Researcher: The target is a capsid decoration protein: MAITATSYGLNHDAAFTGMVADGQVANIVSKINDDTVTVAYGKGVVRSGEKGFKAATTNSTADNFVGVLVRELNRAYADGATFGAPVDRPASVLTAGVIWVTVAEDVVVGDAAFLRVGATQTGDFAKSAGEGVTLSVAIPGAKFLTAAKAGGLAKLSMVVGG

The starting design is a 77-residue minibinder: SQEEEDEALNREMYRIAQENEANEKEIGRKMYEFLKKIGGLDEKEIPYDEKKAGSPKYLNKLFNAFKRFLARRKARQ

In silico complex, binder last:
């Protein structure tokens, strides 16, 4: 269950997937969506060439991980497509820092984070390796800072990407 | 080339799952239909199971059938 803004005032008080958390040091880079589809904000993504990213697949490894797509708050992207980074367009990727993400499993504070690379919930984060369609890869140095139920939002802390 | 075609088939499997995350049974139904369409599964071996169409275990059976299909295509070339 996602937490909404109505009890917290301004939108920046509410968590949403792809929202950079807190005022901590964050490393954000610009990379081109080199996939064939829009990739939703808040998803973890993998390297494509020198300057691009794409959605993960079962062949993706932790070394391929670039970071998490940072959500833009511009309504111009609501034209019937997935709310995310359009094909062949640049997007902001958080490579180190803290960001709100959707979790694929129940997580607690301190659980090590895995990037879902299987076909279901691809790019969301889990606490276990899974298998097949839930296959996930551990991201070194990444962990959850908050607890959440599967499908909900948690703060992901990560120190690697790029 | 066949490699480009196989990558496109793999991306279609991922697209089906991604676009239907909010409706888990649709994932299984559409993957099954796609696999039938491309000749990627044997219905006698893996019958359609509407009751389990959204479960990870059933989806793994479908995805494993798909991976075997891609492996057979690669072996022929």

How does it sit on the target?

Modeller: All structures and binding effects here are computed predictions, not experimental measurements. The binder rests mainly against target loops. From its first helix, Tyr14 lies against target Thr57, Gly118, Ala119 and Thr122 and hydrogen-bonds to the backbone of Thr58 and Val117. Binder Ala17 touches target Ala119, while binder Glu21, in a loop, forms a salt bridge with target Lys43 but sits near the like-charged Asp124. From the binder's third helix, Leu59, Asn60 and Phe63 gather around target Val133.

Researcher: With that design as the reference, is binding diminished or enhanced in the Tyr14→Arg variant?

Modeller: Diminished, by prediction. Tyrosine supplies both packing and backbone hydrogen bonds, and with arginine the binder has no reliable placement. A flexible, charged chain probably cannot stand in for the ring.

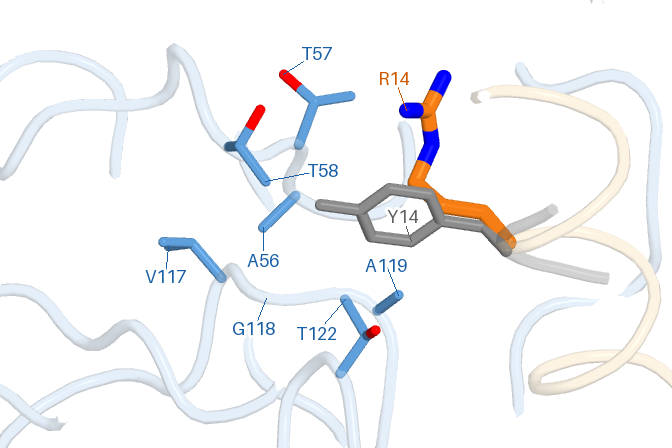
Tyr14→Arg near target Thr57, Thr58, Val117 and Ala119, with the old side chain gray, the new one orange and target residues blue. Each close-up shows one of several predicted models, with close polar atoms joined by dashes; a bond that most other predictions lack is treated as absent in the text.

Researcher: Classify Tyr14→Leu as affinity-enhancing, affinity-reducing or neutral.

Modeller: Predicted to be affinity-reducing, again with an uncertain pose. Leucine lacks the flat ring and hydroxyl, suggesting that hydrophobicity alone is not enough here.

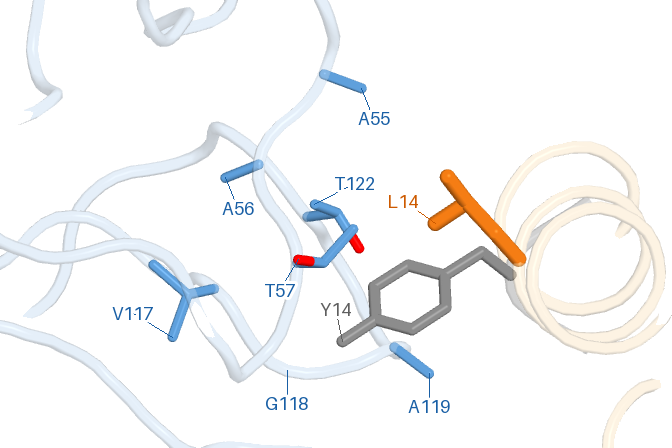
Tyr14→Leu laid onto the earlier pose, near target Thr57, Val117 and Ala119.

Researcher: Does the Ile27→Met variant lose or gain affinity?

Modeller: It makes a large predicted gain and becomes the reference. In the binder's second helix, isoleucine has no lasting target contact, whereas methionine meets target Thr120, probably thanks to its longer, unbranched chain. Binder Glu21 also gains contact with that threonine, and binder Gln18 hydrogen-bonds to target Thr122. Glu21 leaves both its salt bridge and its like-charged neighbour, and binder Leu59 loses target Val133.

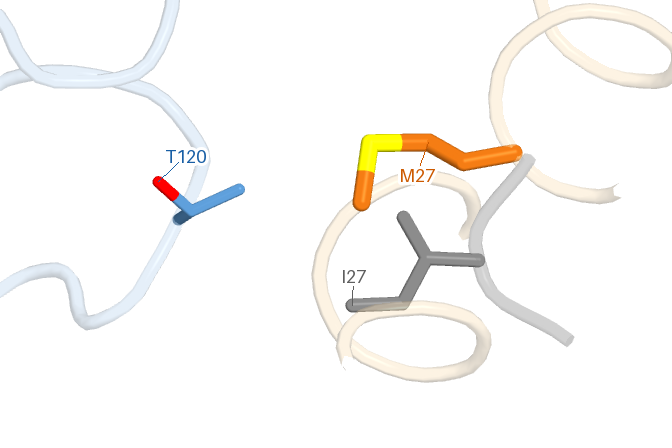
Ile27→Met beside target Thr120.

Researcher: Any binding benefit from Tyr14→Glu?

Modeller: None. It is a large predicted liability. The ring's contacts give way to an unresolved placement, plausibly because a carboxylate is costly to bury and cannot donate hydrogen bonds to backbone carbonyls.

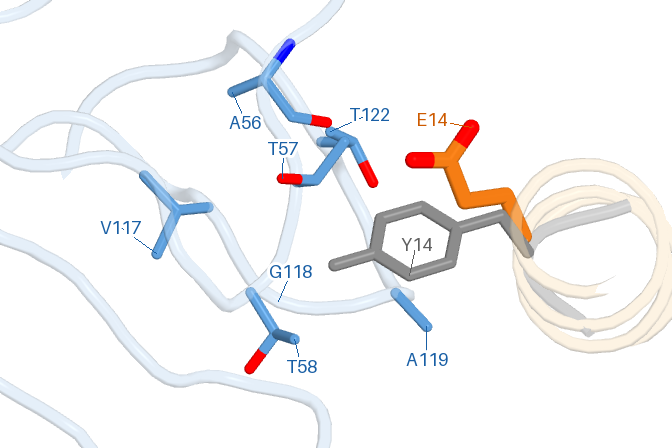
Tyr14→Glu laid onto the earlier pose, near target Thr57, Thr58 and Val117.

Researcher: Estimate whether Glu21→Leu improves, impairs or maintains binding.

Modeller: It is expected to impair binding greatly. In the reference, this loop glutamate rests against target Thr120 and Gln121 and hydrogen-bonds to the latter's backbone. Leucine's side chain cannot make that bond, which may be why no dependable pose emerges.

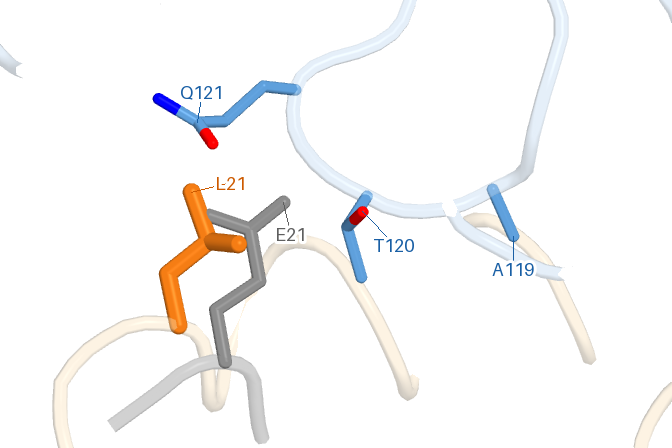
Glu21→Leu beside target Ala119, Thr120 and Gln121.

Researcher: What is the expected effect of Asn60→Asp?

Modeller: It is expected to diminish binding. The binder's asparagine contacts target Glu131 and Gly132, and hydrogen-bonds to Glu131 and the Val133 backbone. Aspartate keeps the packing and backbone bond, but trades the Glu131 bond for two neighbouring negative charges. Repulsion is the likely cost.

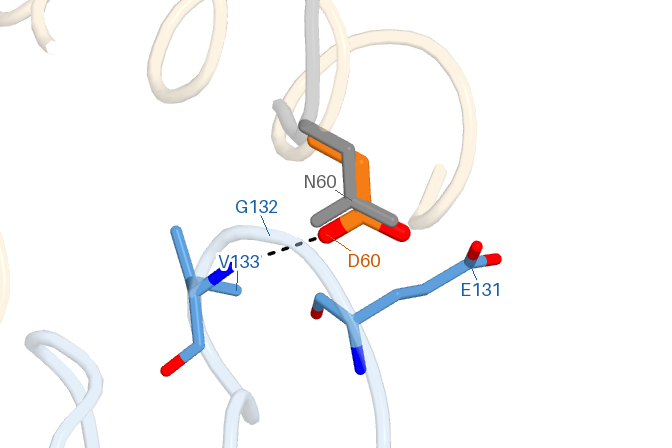
Asn60→Asp beside target Glu131, Gly132 and Val133.

Researcher: Is binding diminished or enhanced in the Glu21→Tyr variant?

Modeller: Greatly diminished in the prediction, with no trustworthy pose. Tyrosine can hydrogen-bond, yet fails as leucine does, so the fit at target Thr120 and Gln121 seems to depend on glutamate's particular shape and carboxylate.

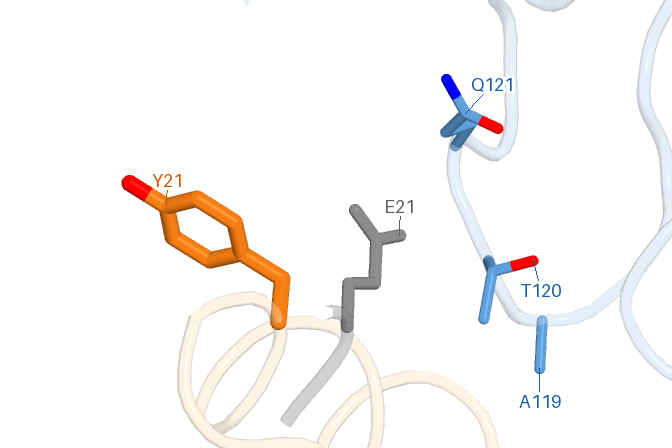
Glu21→Tyr beside target Ala119, Thr120 and Gln121.

Researcher: How would you classify Arg11→Thr?

Modeller: Strongly affinity-reducing, as modelled. In the reference, this first-helix arginine forms a salt bridge with target Asp35 and leans on Val37. Threonine leaves the pose in doubt, perhaps because it has neither the reach nor the charge.

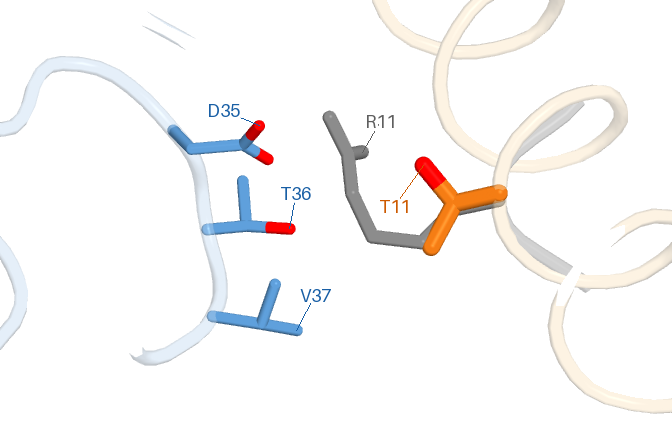
Arg11→Thr laid onto the earlier pose, near target Asp35, Thr36 and Val37.

Researcher: Does Arg11→Met lose or gain affinity?

Modeller: Predicted affinity drops sharply, and the placement is again unsettled. Methionine is long but cannot pair with target Asp35, suggesting that length without a polar end is insufficient.

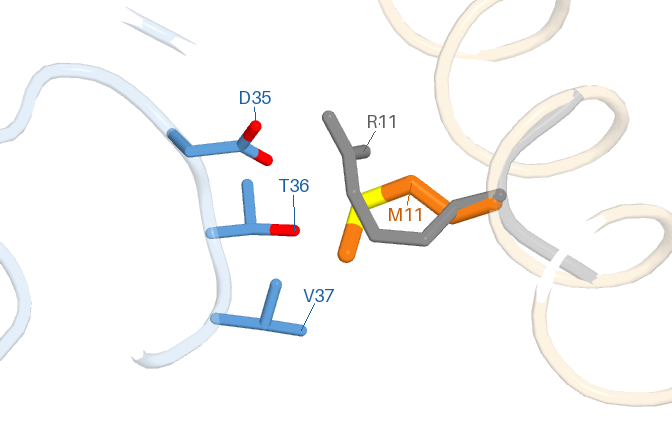
Arg11→Met laid onto the earlier pose, near target Asp35, Thr36 and Val37.

Researcher: Any benefit or harm from Pro56→Leu?

Modeller: A predicted benefit, so it joins Met27 in the reference. Proline, in the binder's third helix, makes no consistent target contact. Leucine grazes target Val133 and Thr134, and binder Leu59 regains its packing against that valine. Replacing proline may let the helix settle better, since leucine's own contacts are faint.

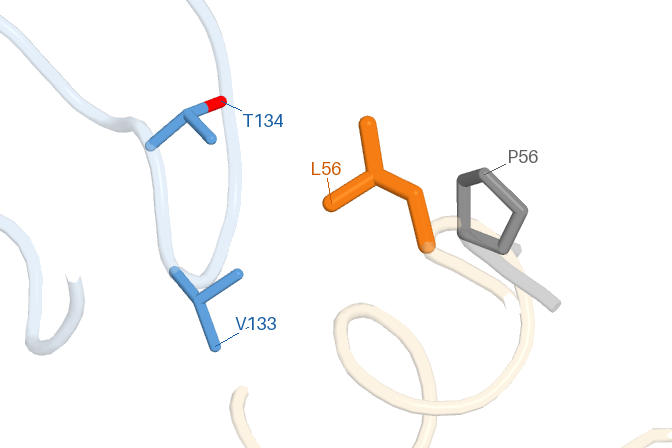
Pro56→Leu beside target Val133 and Thr134.

Researcher: Estimate what Tyr14→Val does to binding.

Modeller: It is predicted to impair it severely, with no convincing pose. Valine is probably too short to span the target's Thr58 and Val117 loops as tyrosine does, and it has no hydroxyl.

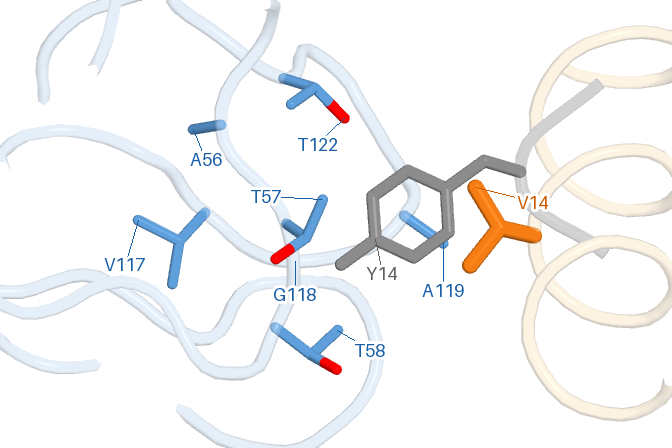
Tyr14→Val near target Thr57, Thr58, Val117 and Ala119.

Researcher: Briefly, what effect is expected from Asn60→Arg?

Modeller: Much weaker binding is expected. Asparagine fits against target Glu131 and Gly132 while bonding to the Val133 backbone, but arginine yields no reliable arrangement. Although its charge complements the target's glutamate, it may be too long for that close approach.

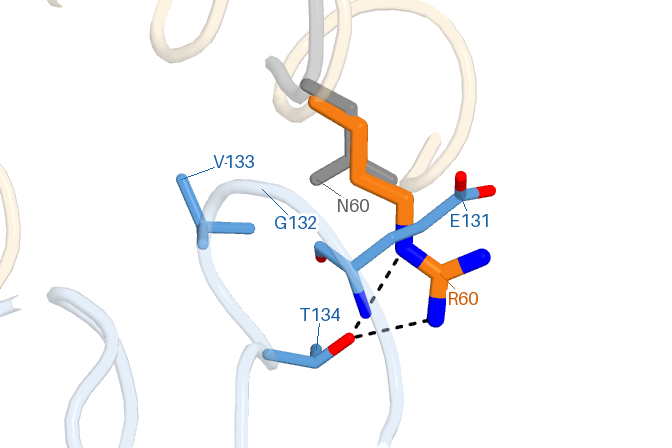
Asn60→Arg beside target Glu131, Gly132, Val133 and Thr134.

Researcher: Is binding diminished or enhanced with Phe63→Tyr?

Modeller: Diminished, as computed. This third-helix phenylalanine touches target Thr58, Ala119, Gly132 and Val133, and tyrosine keeps all but Ala119. Binder Tyr14 also loses target Thr122, and binder Asn60 stops packing against target Glu131 and Gly132. The added hydroxyl seems to disturb a snug junction of loops.

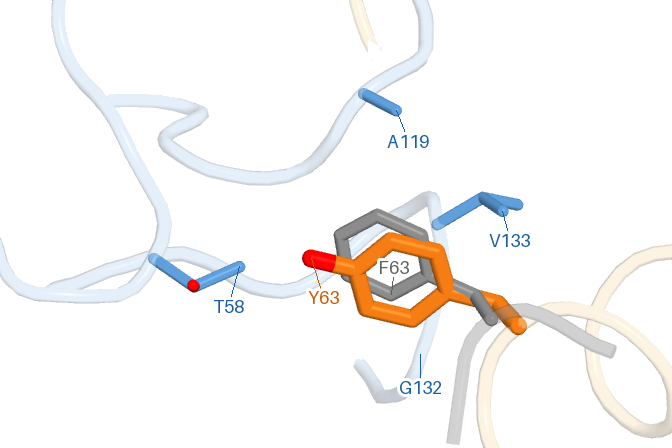
Phe63→Tyr among target Thr58, Ala119, Gly132 and Val133.

Researcher: Classify Ala17→Ile by its effect on affinity.

Modeller: Strongly affinity-reducing in the prediction. Either residue contacts target Ala119, but with isoleucine, binder Met27 and Leu59 lose target Thr120 and Val133, respectively. Extra bulk on the first helix probably props the surfaces apart.

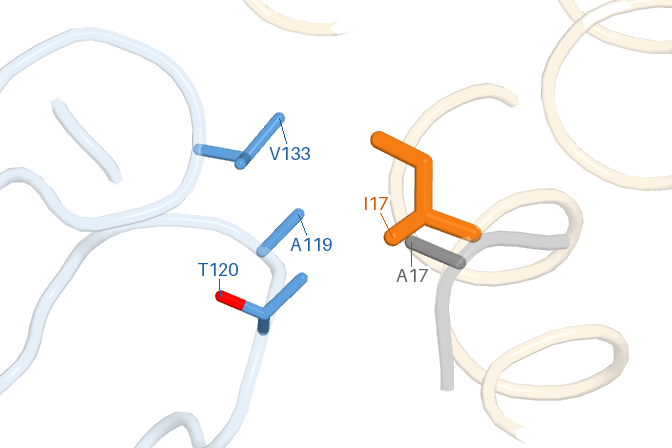
Ala17→Ile near target Ala119, Thr120 and Val133.

Researcher: Does the Asn60→Met variant lose or gain affinity?

Modeller: It loses a great deal of modelled affinity and has no well-defined pose. Methionine lacks the short amide, so it presumably cannot preserve the bond to the target's Val133 backbone.

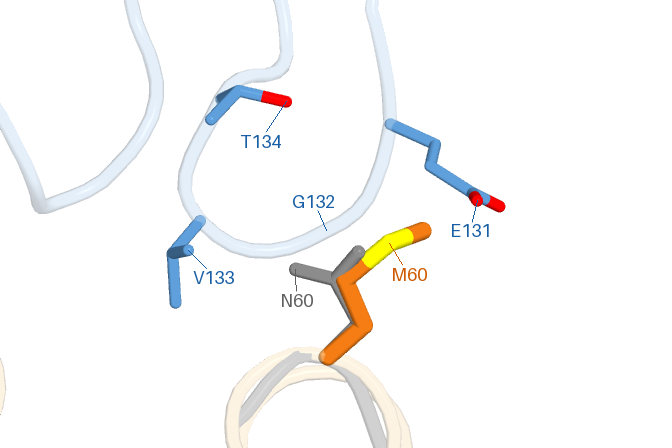
Asn60→Met laid onto the earlier pose, near target Glu131, Gly132 and Val133.

Researcher: Any binding benefit from Tyr14→Gln?

Modeller: None. It is a major predicted liability, leaving the placement uncertain. Glutamine offers hydrogen bonding without the broad ring. Taken together, the substitutions here suggest that the target needs tyrosine's packing and polar tip in combination.

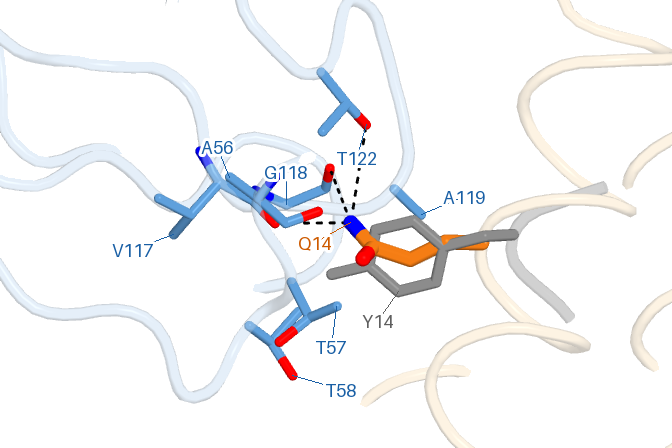
Tyr14→Gln near target Thr57, Thr58, Val117 and Ala119.

Researcher: Estimate whether Asn10→Gln improves, impairs or maintains binding.

Modeller: It is predicted to improve binding, and enters the reference alongside Met27 and Leu56. On the binder's first helix, asparagine only brushes target Thr57, while the longer glutamine lightly touches target Thr57, Thr58 and Asn59. Binder Lys67 also gains a hydrogen bond to target Thr58, so this step's benefit may be partly indirect.

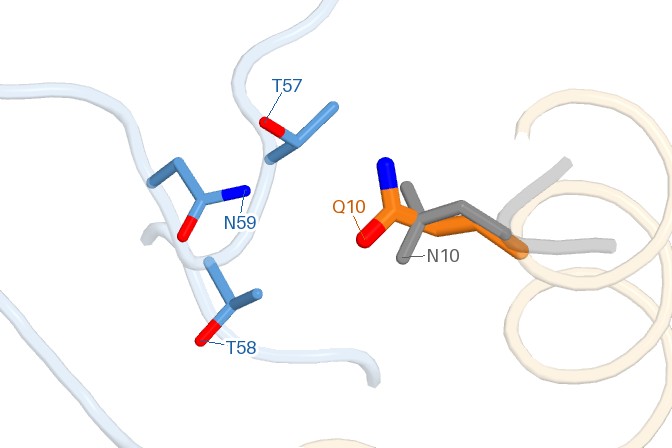
Asn10→Gln beside target Thr57, Thr58 and Asn59.

Researcher: What is the expected effect of Arg11→Tyr?

Modeller: It is expected to diminish binding. In this reference, arginine rests on target Thr36 without the earlier salt bridge. Tyrosine meets target Val37 instead, and binder Glu21 loses its packing against target Gln121. These small shifts do not clearly explain the decline.

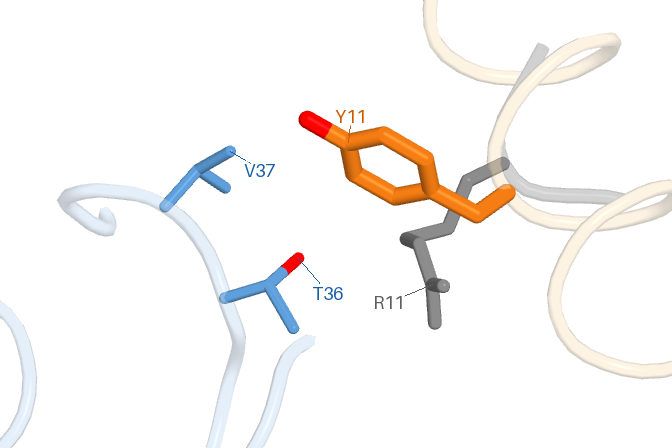
Arg11→Tyr beside target Thr36 and Val37.

Researcher: Is binding diminished or enhanced in the Asn60→Phe variant?

Modeller: Greatly diminished, by prediction, with no dependable pose. A bulky ring probably cannot fit where asparagine meets target Glu131 and Gly132, and it offers no equivalent hydrogen bond to the Val133 backbone.

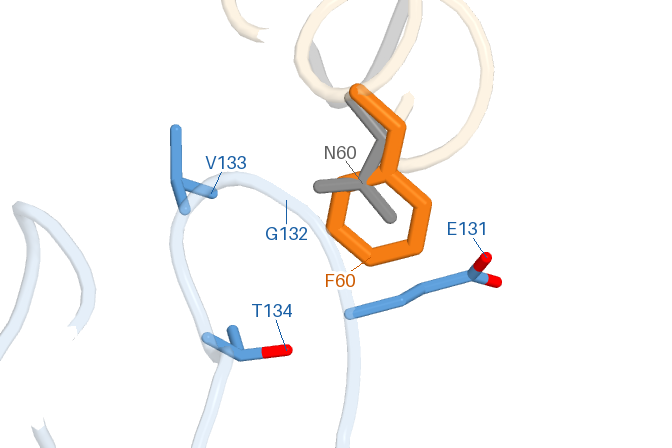
Asn60→Phe beside target Glu131, Gly132, Val133 and Thr134.

Researcher: Which design is best overall?

Modeller: The one carrying Asn10→Gln + Ile27→Met + Pro56→Leu. It is predicted to bind far better than the start, with a confidently modelled interface. Its sequence is: SQEEEDEALQREMYRIAQENEANEKEMGRKMYEFLKKIGGLDEKEIPYDEKKAGSLKYLNKLFNAFKRFLARRKARQ

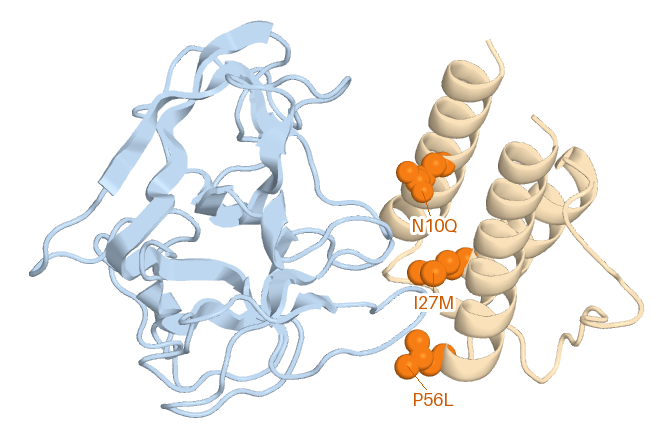
The whole final complex, with the target pale blue, the binder pale orange and the side chains changed by Asn10→Gln + Ile27→Met + Pro56→Leu as orange spheres.

Researcher: What does this target want from a binder?

Modeller: The predictions favor close packing against its loops, combined with hydrogen bonds to their backbone. Three binder residues supply both: aromatic Tyr14 at target Thr58 and Val117, acidic Glu21 at target Gln121, and short, neutral Asn60 at the target's Val133 loop. Around them, the binder does best with a small Ala17, a phenylalanine at 63 and a long, charged Arg11.

The largest predicted gain comes from a flexible hydrophobic residue, binder Met27, reaching target Thr120. Binder Leu56 and Gln10 help despite light contact, possibly by supporting Leu59 against target Val133 and Lys67 against target Thr58.

On the binder, the predictions argue against removing the ring and hydroxyl at 14, adding bulk at 17, trading the charged residues at 11 or 21 for neutral ones, putting a negative or large side chain at 60, and adding a hydroxyl at 63.